Client: A phenylalanine sits on a strand at the site I want to bind, on methionine--tRNA ligase from Thermoprotei.

The target is MSKQNTNEISYEEFSRLDIRIGLIKFAEKIPGSHKLLRLIIDLGPSIGERQIISGIAESYKPEELVGKKVPVLTNLKPKKFLGYVSEGMILAIGCESNQLPVLLLPEKDVSPGTKVC

My starting minibinder is GEENRIRLRAKPIERNGREYAQVVMRDAKGEVVGAFVEEGISPETQRRAWRLAERFAARYLARKAAQ

Predicted structure:
Amino acid sequence: MSKQNTNEISYEEFSRLDIRIGLIKFAEKIPGSHKLLRLIIDLGPSIGERQIISGIAESYKPEELVGKKVPVLTNLKPKKFLGYVSEGMILAIGCESNQLPVLLLPEKDVSPGTKVC
Amino acid sequence: GEENRIRLRAKPIERNGREYAQVVMRDAKGEVVGAFVEEGISPETQRRAWRLAERFAARYLARKAAQ
Repeated sequence: MSKQNTNEISYEEFSRLDIRIGLIKFAEKIPGSHKLLRLIIDLGPSIGERQIISGIAESYKPEELVGKKVPVLTNLKPKKFLGYVSEGMILAIGCESNQLPVLLLPEKDVSPGTKVC
Repeated sequence: GEENRIRLRAKPIERNGREYAQVVMRDAKGEVVGAFVEEGISPETQRRAWRLAERFAARYLARKAAQ
């Protein structure tokens, strides 16, 4: 290791992330929030369905979300938002301030639970 | 009353060459507040999607009332 940059990560560090494609089975608005949606995402046979709270309501309505396949970080520590437990995070574009999020979708159809590398 | 009702509408959709039984949940003002899908559009799959959407709609109303 002749060079190191403090912002760089190793392949081993990246490989600790468990990112999989999930199928959005259910989406609903959360009463009292204009940014958060409650989602149920199918992450395939080994993980199953998970509740995920996502801040994409300003970009997407529930009916356009269900049936989409999205990348999900599945091994994130659970966190509560407005009393709802979120068990993962959708990866999206435009997470910087004042940007509306845009989803990432697989270019070809893949099964729920397929790993992203 | 009517303000405490969720209306359901079944609408099959296609995404990436796959068909889904979609059920859309609307409040009394006509705003979409939720949606559900099951893969496939057989009559059995459509009935399952509808029944699941009914349960989610009931839970949505209960949570809204607790606000």

How do they meet?

Consultant: That residue is the target's F26. The binder's fourth strand pairs with the target backbone at K25, A27 and K29, while its helix lies over target F26 and P31. All structures and outcomes here come from computer prediction, with no assay behind them. Each round is compared with the best design so far, the reference, and changes always name binder residues.

Client: Is A35L an improvement?

Consultant: No, a large predicted regression. Binder A35 hydrogen-bonds to the backbone of target A27 and nestles against P62, E63 and V66. With leucine there is no reliable pose, which suggests too little room for it.

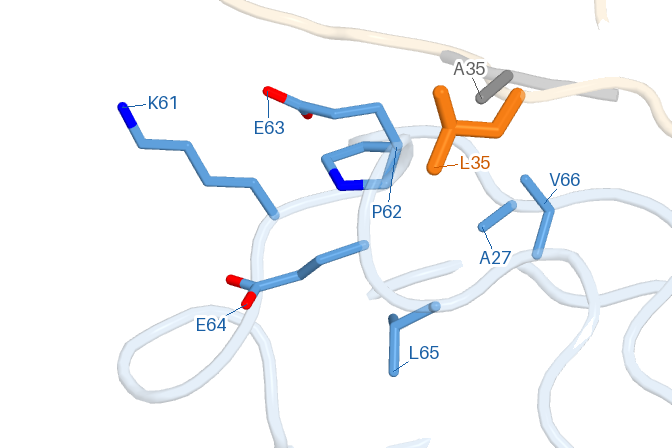
A35L is overlaid on the reference pose near target A27, P62, E63 and V66, with the old side chain gray, the new orange and the target blue. Dashes in these pictures mark polar contacts in a single prediction; only those that persist from model to model count as bonds in the text.

Client: Does Q67N hold on as well?

Consultant: Yes, just as well in the prediction. Glutamine rests against target P31, and the shorter asparagine makes no lasting contact, so that touch seems dispensable.

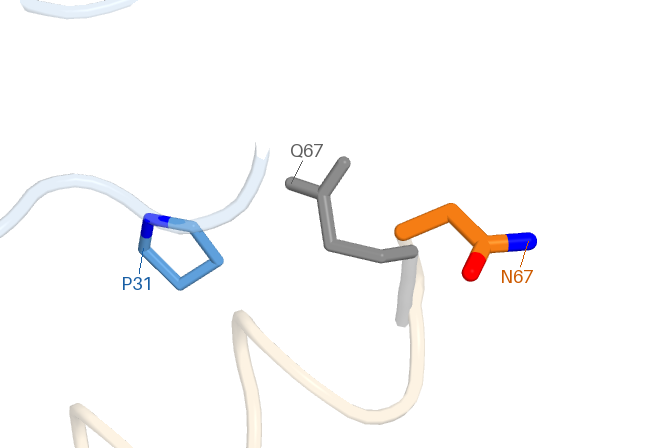
Q67N is shown with target P31.

Client: Is binding preserved with R63Y?

Consultant: Yes, predicted binding is essentially preserved. Arginine forms a salt bridge with target E28 and touches Y84, but sits near the like-charged R38. Tyrosine lies against target I30, P31 and Y84 and hydrogen-bonds to the L82 backbone, apparently an even trade.

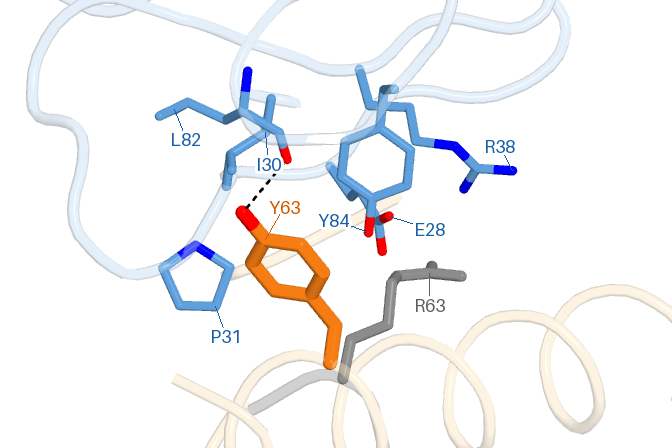
R63Y is shown with target E28, P31, R38, L82 and Y84.

Client: Could V24H weaken the interaction?

Consultant: Unlikely; it is predicted to stay similar. Both side chains touch target E63. Binder Q22 loses its hydrogen bond to that residue's backbone, and binder V32 leaves target P62, at no evident cost.

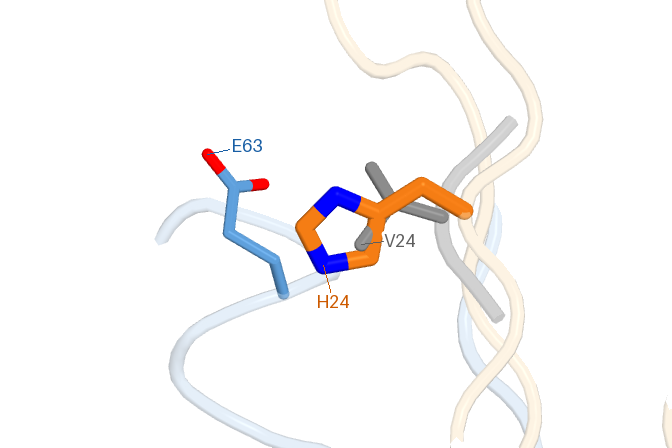
V24H is shown with target E63.

Client: Imagine only V32P differs. How would affinity compare?

Consultant: Predicted affinity is comparable. This loop residue trades contact with target P62 and E63 for K61, so its exact seat seems flexible.

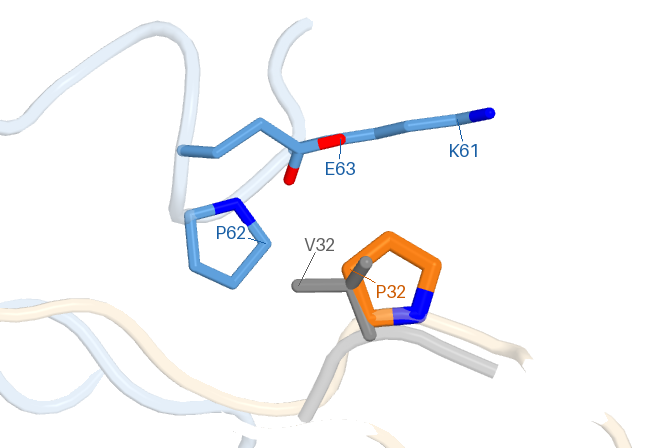
V32P is shown with target K61, P62 and E63.

Client: How does Q67L fare?

Consultant: About equally, by prediction. Leucine leans on target P31 as glutamine does, and its greasier surface brings no apparent gain.

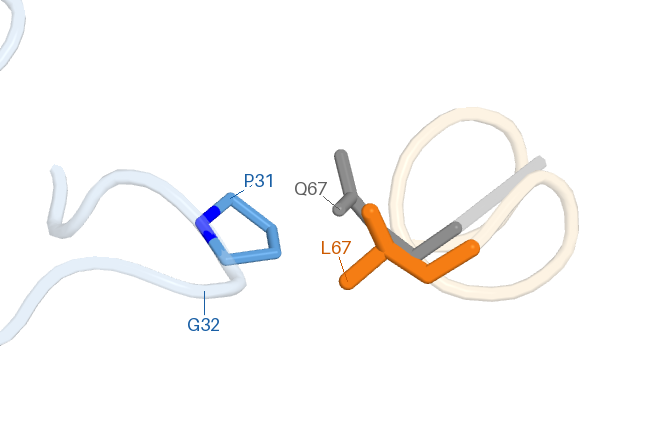
Q67L is shown with target P31 and G32.

Client: Does F36Q improve binding?

Consultant: Yes, a predicted improvement, and it becomes the reference. Phenylalanine lies against target K25 and F26. Glutamine keeps the F26 contact and hydrogen-bonds to the K25 backbone, so a polar group may suit this strand edge. Binder M25 also reaches target F26, while binder Q22 loses its bond to target E63, leaving the cause uncertain.

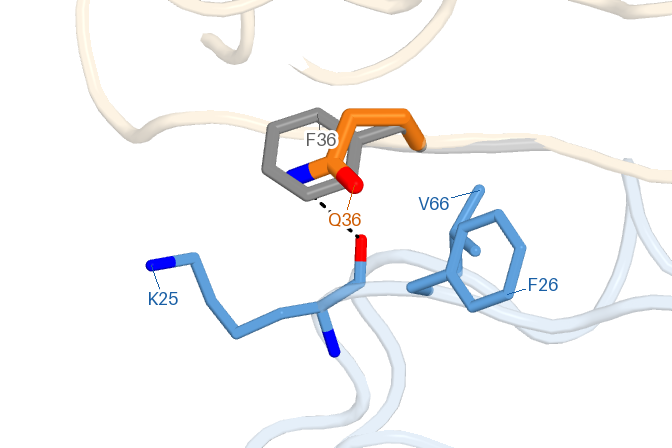
F36Q is shown with target K25, F26 and V66.

Client: Does Y20F/Q36H/F56Y/R63A hold on as well as that?

Consultant: Yes, and even better in the prediction, so all four carry forward. Binder F20 keeps the contact with target L23 and adds G67. Binder H36 retains the bond to the target's K25 backbone, though it and binder M25 leave target F26, which binder Y56 still covers. Binder A63 only grazes target P31 and Y84, shedding both the E28 salt bridge and the possible repulsion from R38. No single change can take the credit.

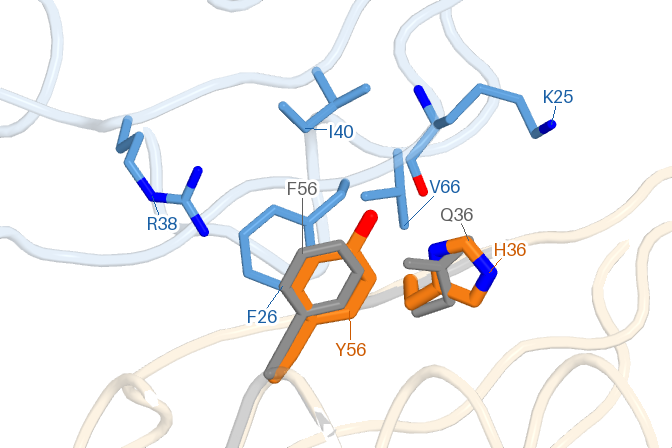
F56Y and Q36H are shown with target K25, F26, R38 and I40.

Client: Is binding preserved with Y56D?

Consultant: No, predicted binding is greatly reduced, and the pose changes. Tyrosine packs against target F26, whereas aspartate forms a salt bridge with target R38 and sits near the like-charged E28. I infer that a charge pair cannot replace the aromatic contact.

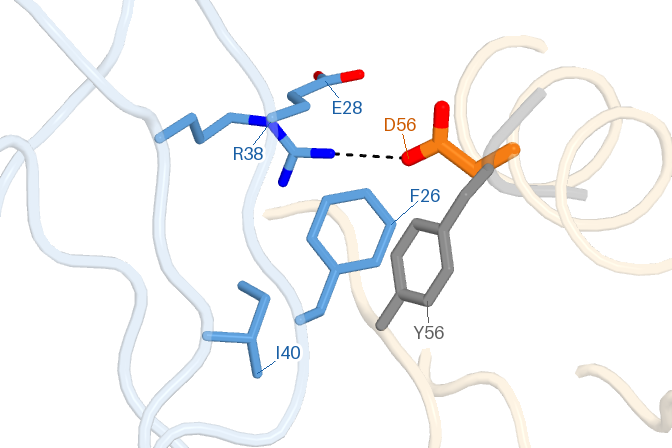
Y56D is shown with target F26, E28 and R38.

Client: Could I13M/R15Q/V33N/K64L weaken the interaction?

Consultant: Yes, it is predicted to weaken it greatly. Binder R15 hydrogen-bonds to the backbone of target E63, E64 and V66, where a helix ends, while glutamine merely touches G67. The other three keep their contacts: position 13 faintly with target V66, 33 with the K29 backbone, and 64 with P31. Smaller contacts come and go elsewhere. Losing arginine is the likeliest cause, though it isn't isolated.

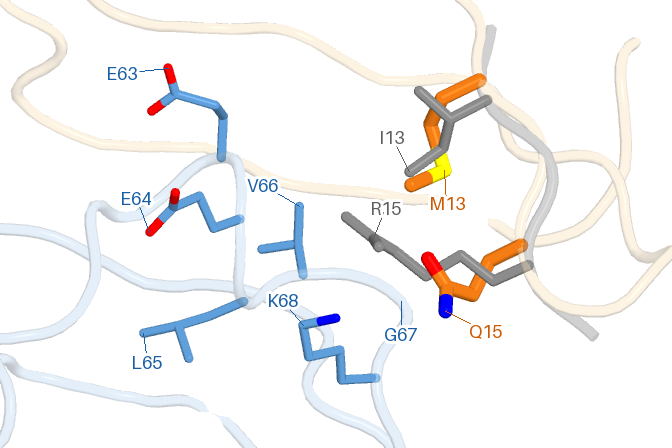
R15Q and I13M are shown with target E63, E64, V66 and G67.

Client: Suppose only A35W differs from the reference. How would affinity compare?

Consultant: Predicted affinity is much lower. No dependable pose emerges, and tryptophan probably cannot fit where alanine meets target P62, E63 and V66 without prying the paired strands apart.

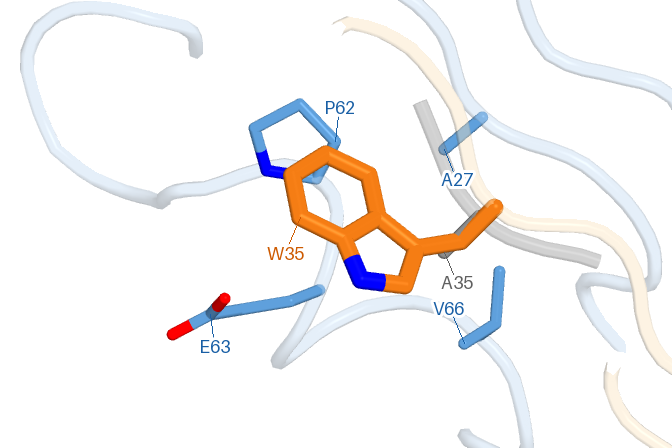
A35W is shown with target A27, P62, E63 and V66.

Client: Briefly, how does A63I fare?

Consultant: About equally, as modelled. Isoleucine makes fuller contact with target P31 than alanine does, while binder K64 loses its own. Binder R59 gains a salt bridge with target E28, and binder Q67 a bond to the target's P31 backbone, for no net benefit.

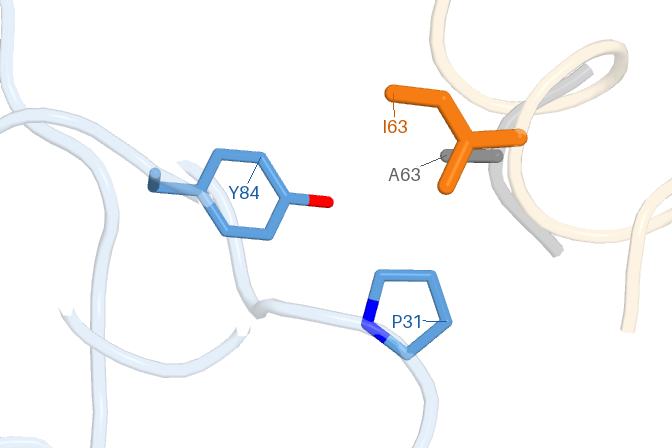
A63I is shown with target P31 and Y84.

Client: Is R15K/A35Y/E38K/Y60E an improvement?

Consultant: No, a large predicted regression, with no trustworthy pose. It replaces the backbone-binding arginine, enlarges the tight alanine, reverses the charge paired with target K25, and removes a ring from target P31. Crowding at binder position 35 could suffice, but the effects can't be separated.

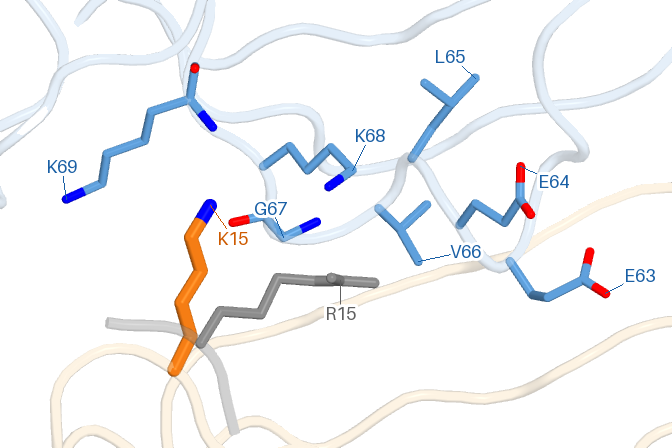
R15K is overlaid on the reference pose near target E63, E64, V66 and K68.

Client: Does V32T hold on as well?

Consultant: Yes, just as well by prediction. Similar in shape to valine, threonine keeps the contacts with target P62 and E63. Its hydroxyl can account for a new hydrogen bond to E63, which brings no clear advantage.

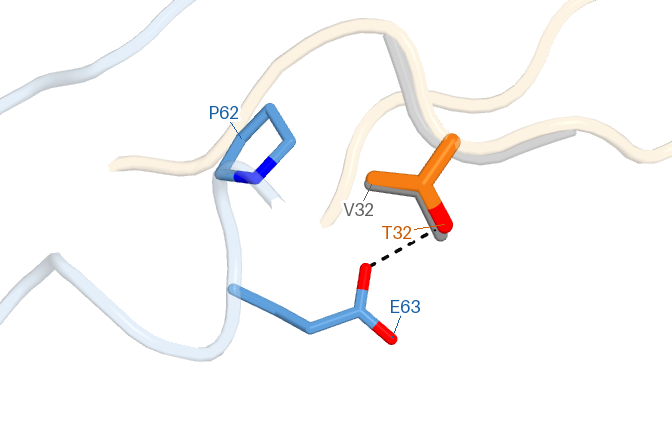
V32T is shown with target P62 and E63.

Client: Is binding preserved with Q22E/G34L/A35E/R59G?

Consultant: No, predicted binding falls sharply, and the pose is unresolved. In the reference, binder Q22 touches target V66, binder G34 skims target A27, E28 and P62, and binder R59 lies near target R38. Enlarging positions 34 and 35 plausibly crowds the strand pairing, and the new glutamates may repel target E63, but no one change is shown responsible.

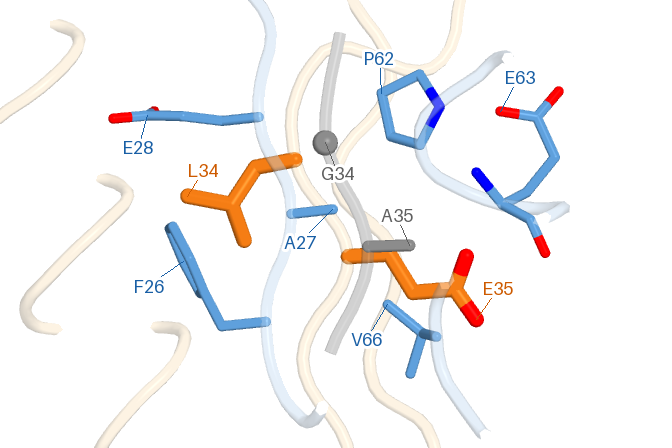
A35E and G34L are shown with target A27, E28, P62, E63 and V66.

Client: Could P12I/F20Y/V24T/H36L weaken the interaction?

Consultant: Unlikely; it is expected to stay similar. Binder position 12 still makes no lasting contact, and 24 still only brushes target E63. Tyrosine keeps target L23 but loses G67. Leucine trades the bond to the target's K25 backbone for packing on F26, while binder Q22 regains its bond to target E63. So the hydrogen bond at binder position 36 seems replaceable, at least in this combination.

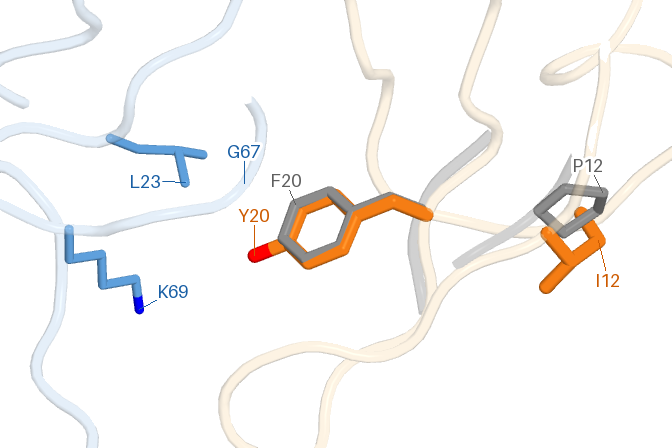
F20Y and P12I are shown with target L23, G67 and K69.

Client: Which design comes out best?

Consultant: The one carrying Y20F/F36H/F56Y/R63A relative to the start, which is predicted to bind better and has a confidently modelled interface.

Its sequence is GEENRIRLRAKPIERNGREFAQVVMRDAKGEVVGAHVEEGISPETQRRAWRLAERYAARYLAAKAAQ

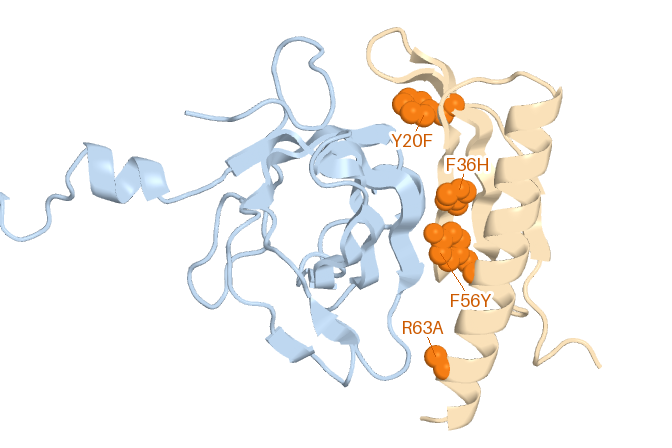
The whole final complex shows the target pale blue, the binder pale orange and the side chains that differ from the start as orange spheres.

Client: What does this target want from a binder?

Consultant: The predictions favor a strand whose residues 33, 35 and 37 pair with the backbone of target K29, A27 and K25, with a small alanine at binder position 35. They favor an aromatic ring at binder position 56 against target F26 and, less certainly, arginine at 15 to bond with the backbone of target E63, E64 and V66.

Binder position 36 does well with glutamine or histidine, though leucine is tolerated alongside other changes. The best design also keeps binder E38 paired with target K25, binder R18 with target D109, and binder Y60 on target P31, none of them tested alone. Binder positions 24, 32, 63 and 67 accept varied side chains, and extra contacts there bring little. Above all, the predictions argue against bulk at binder position 35 and against trading the ring at 56 for aspartate.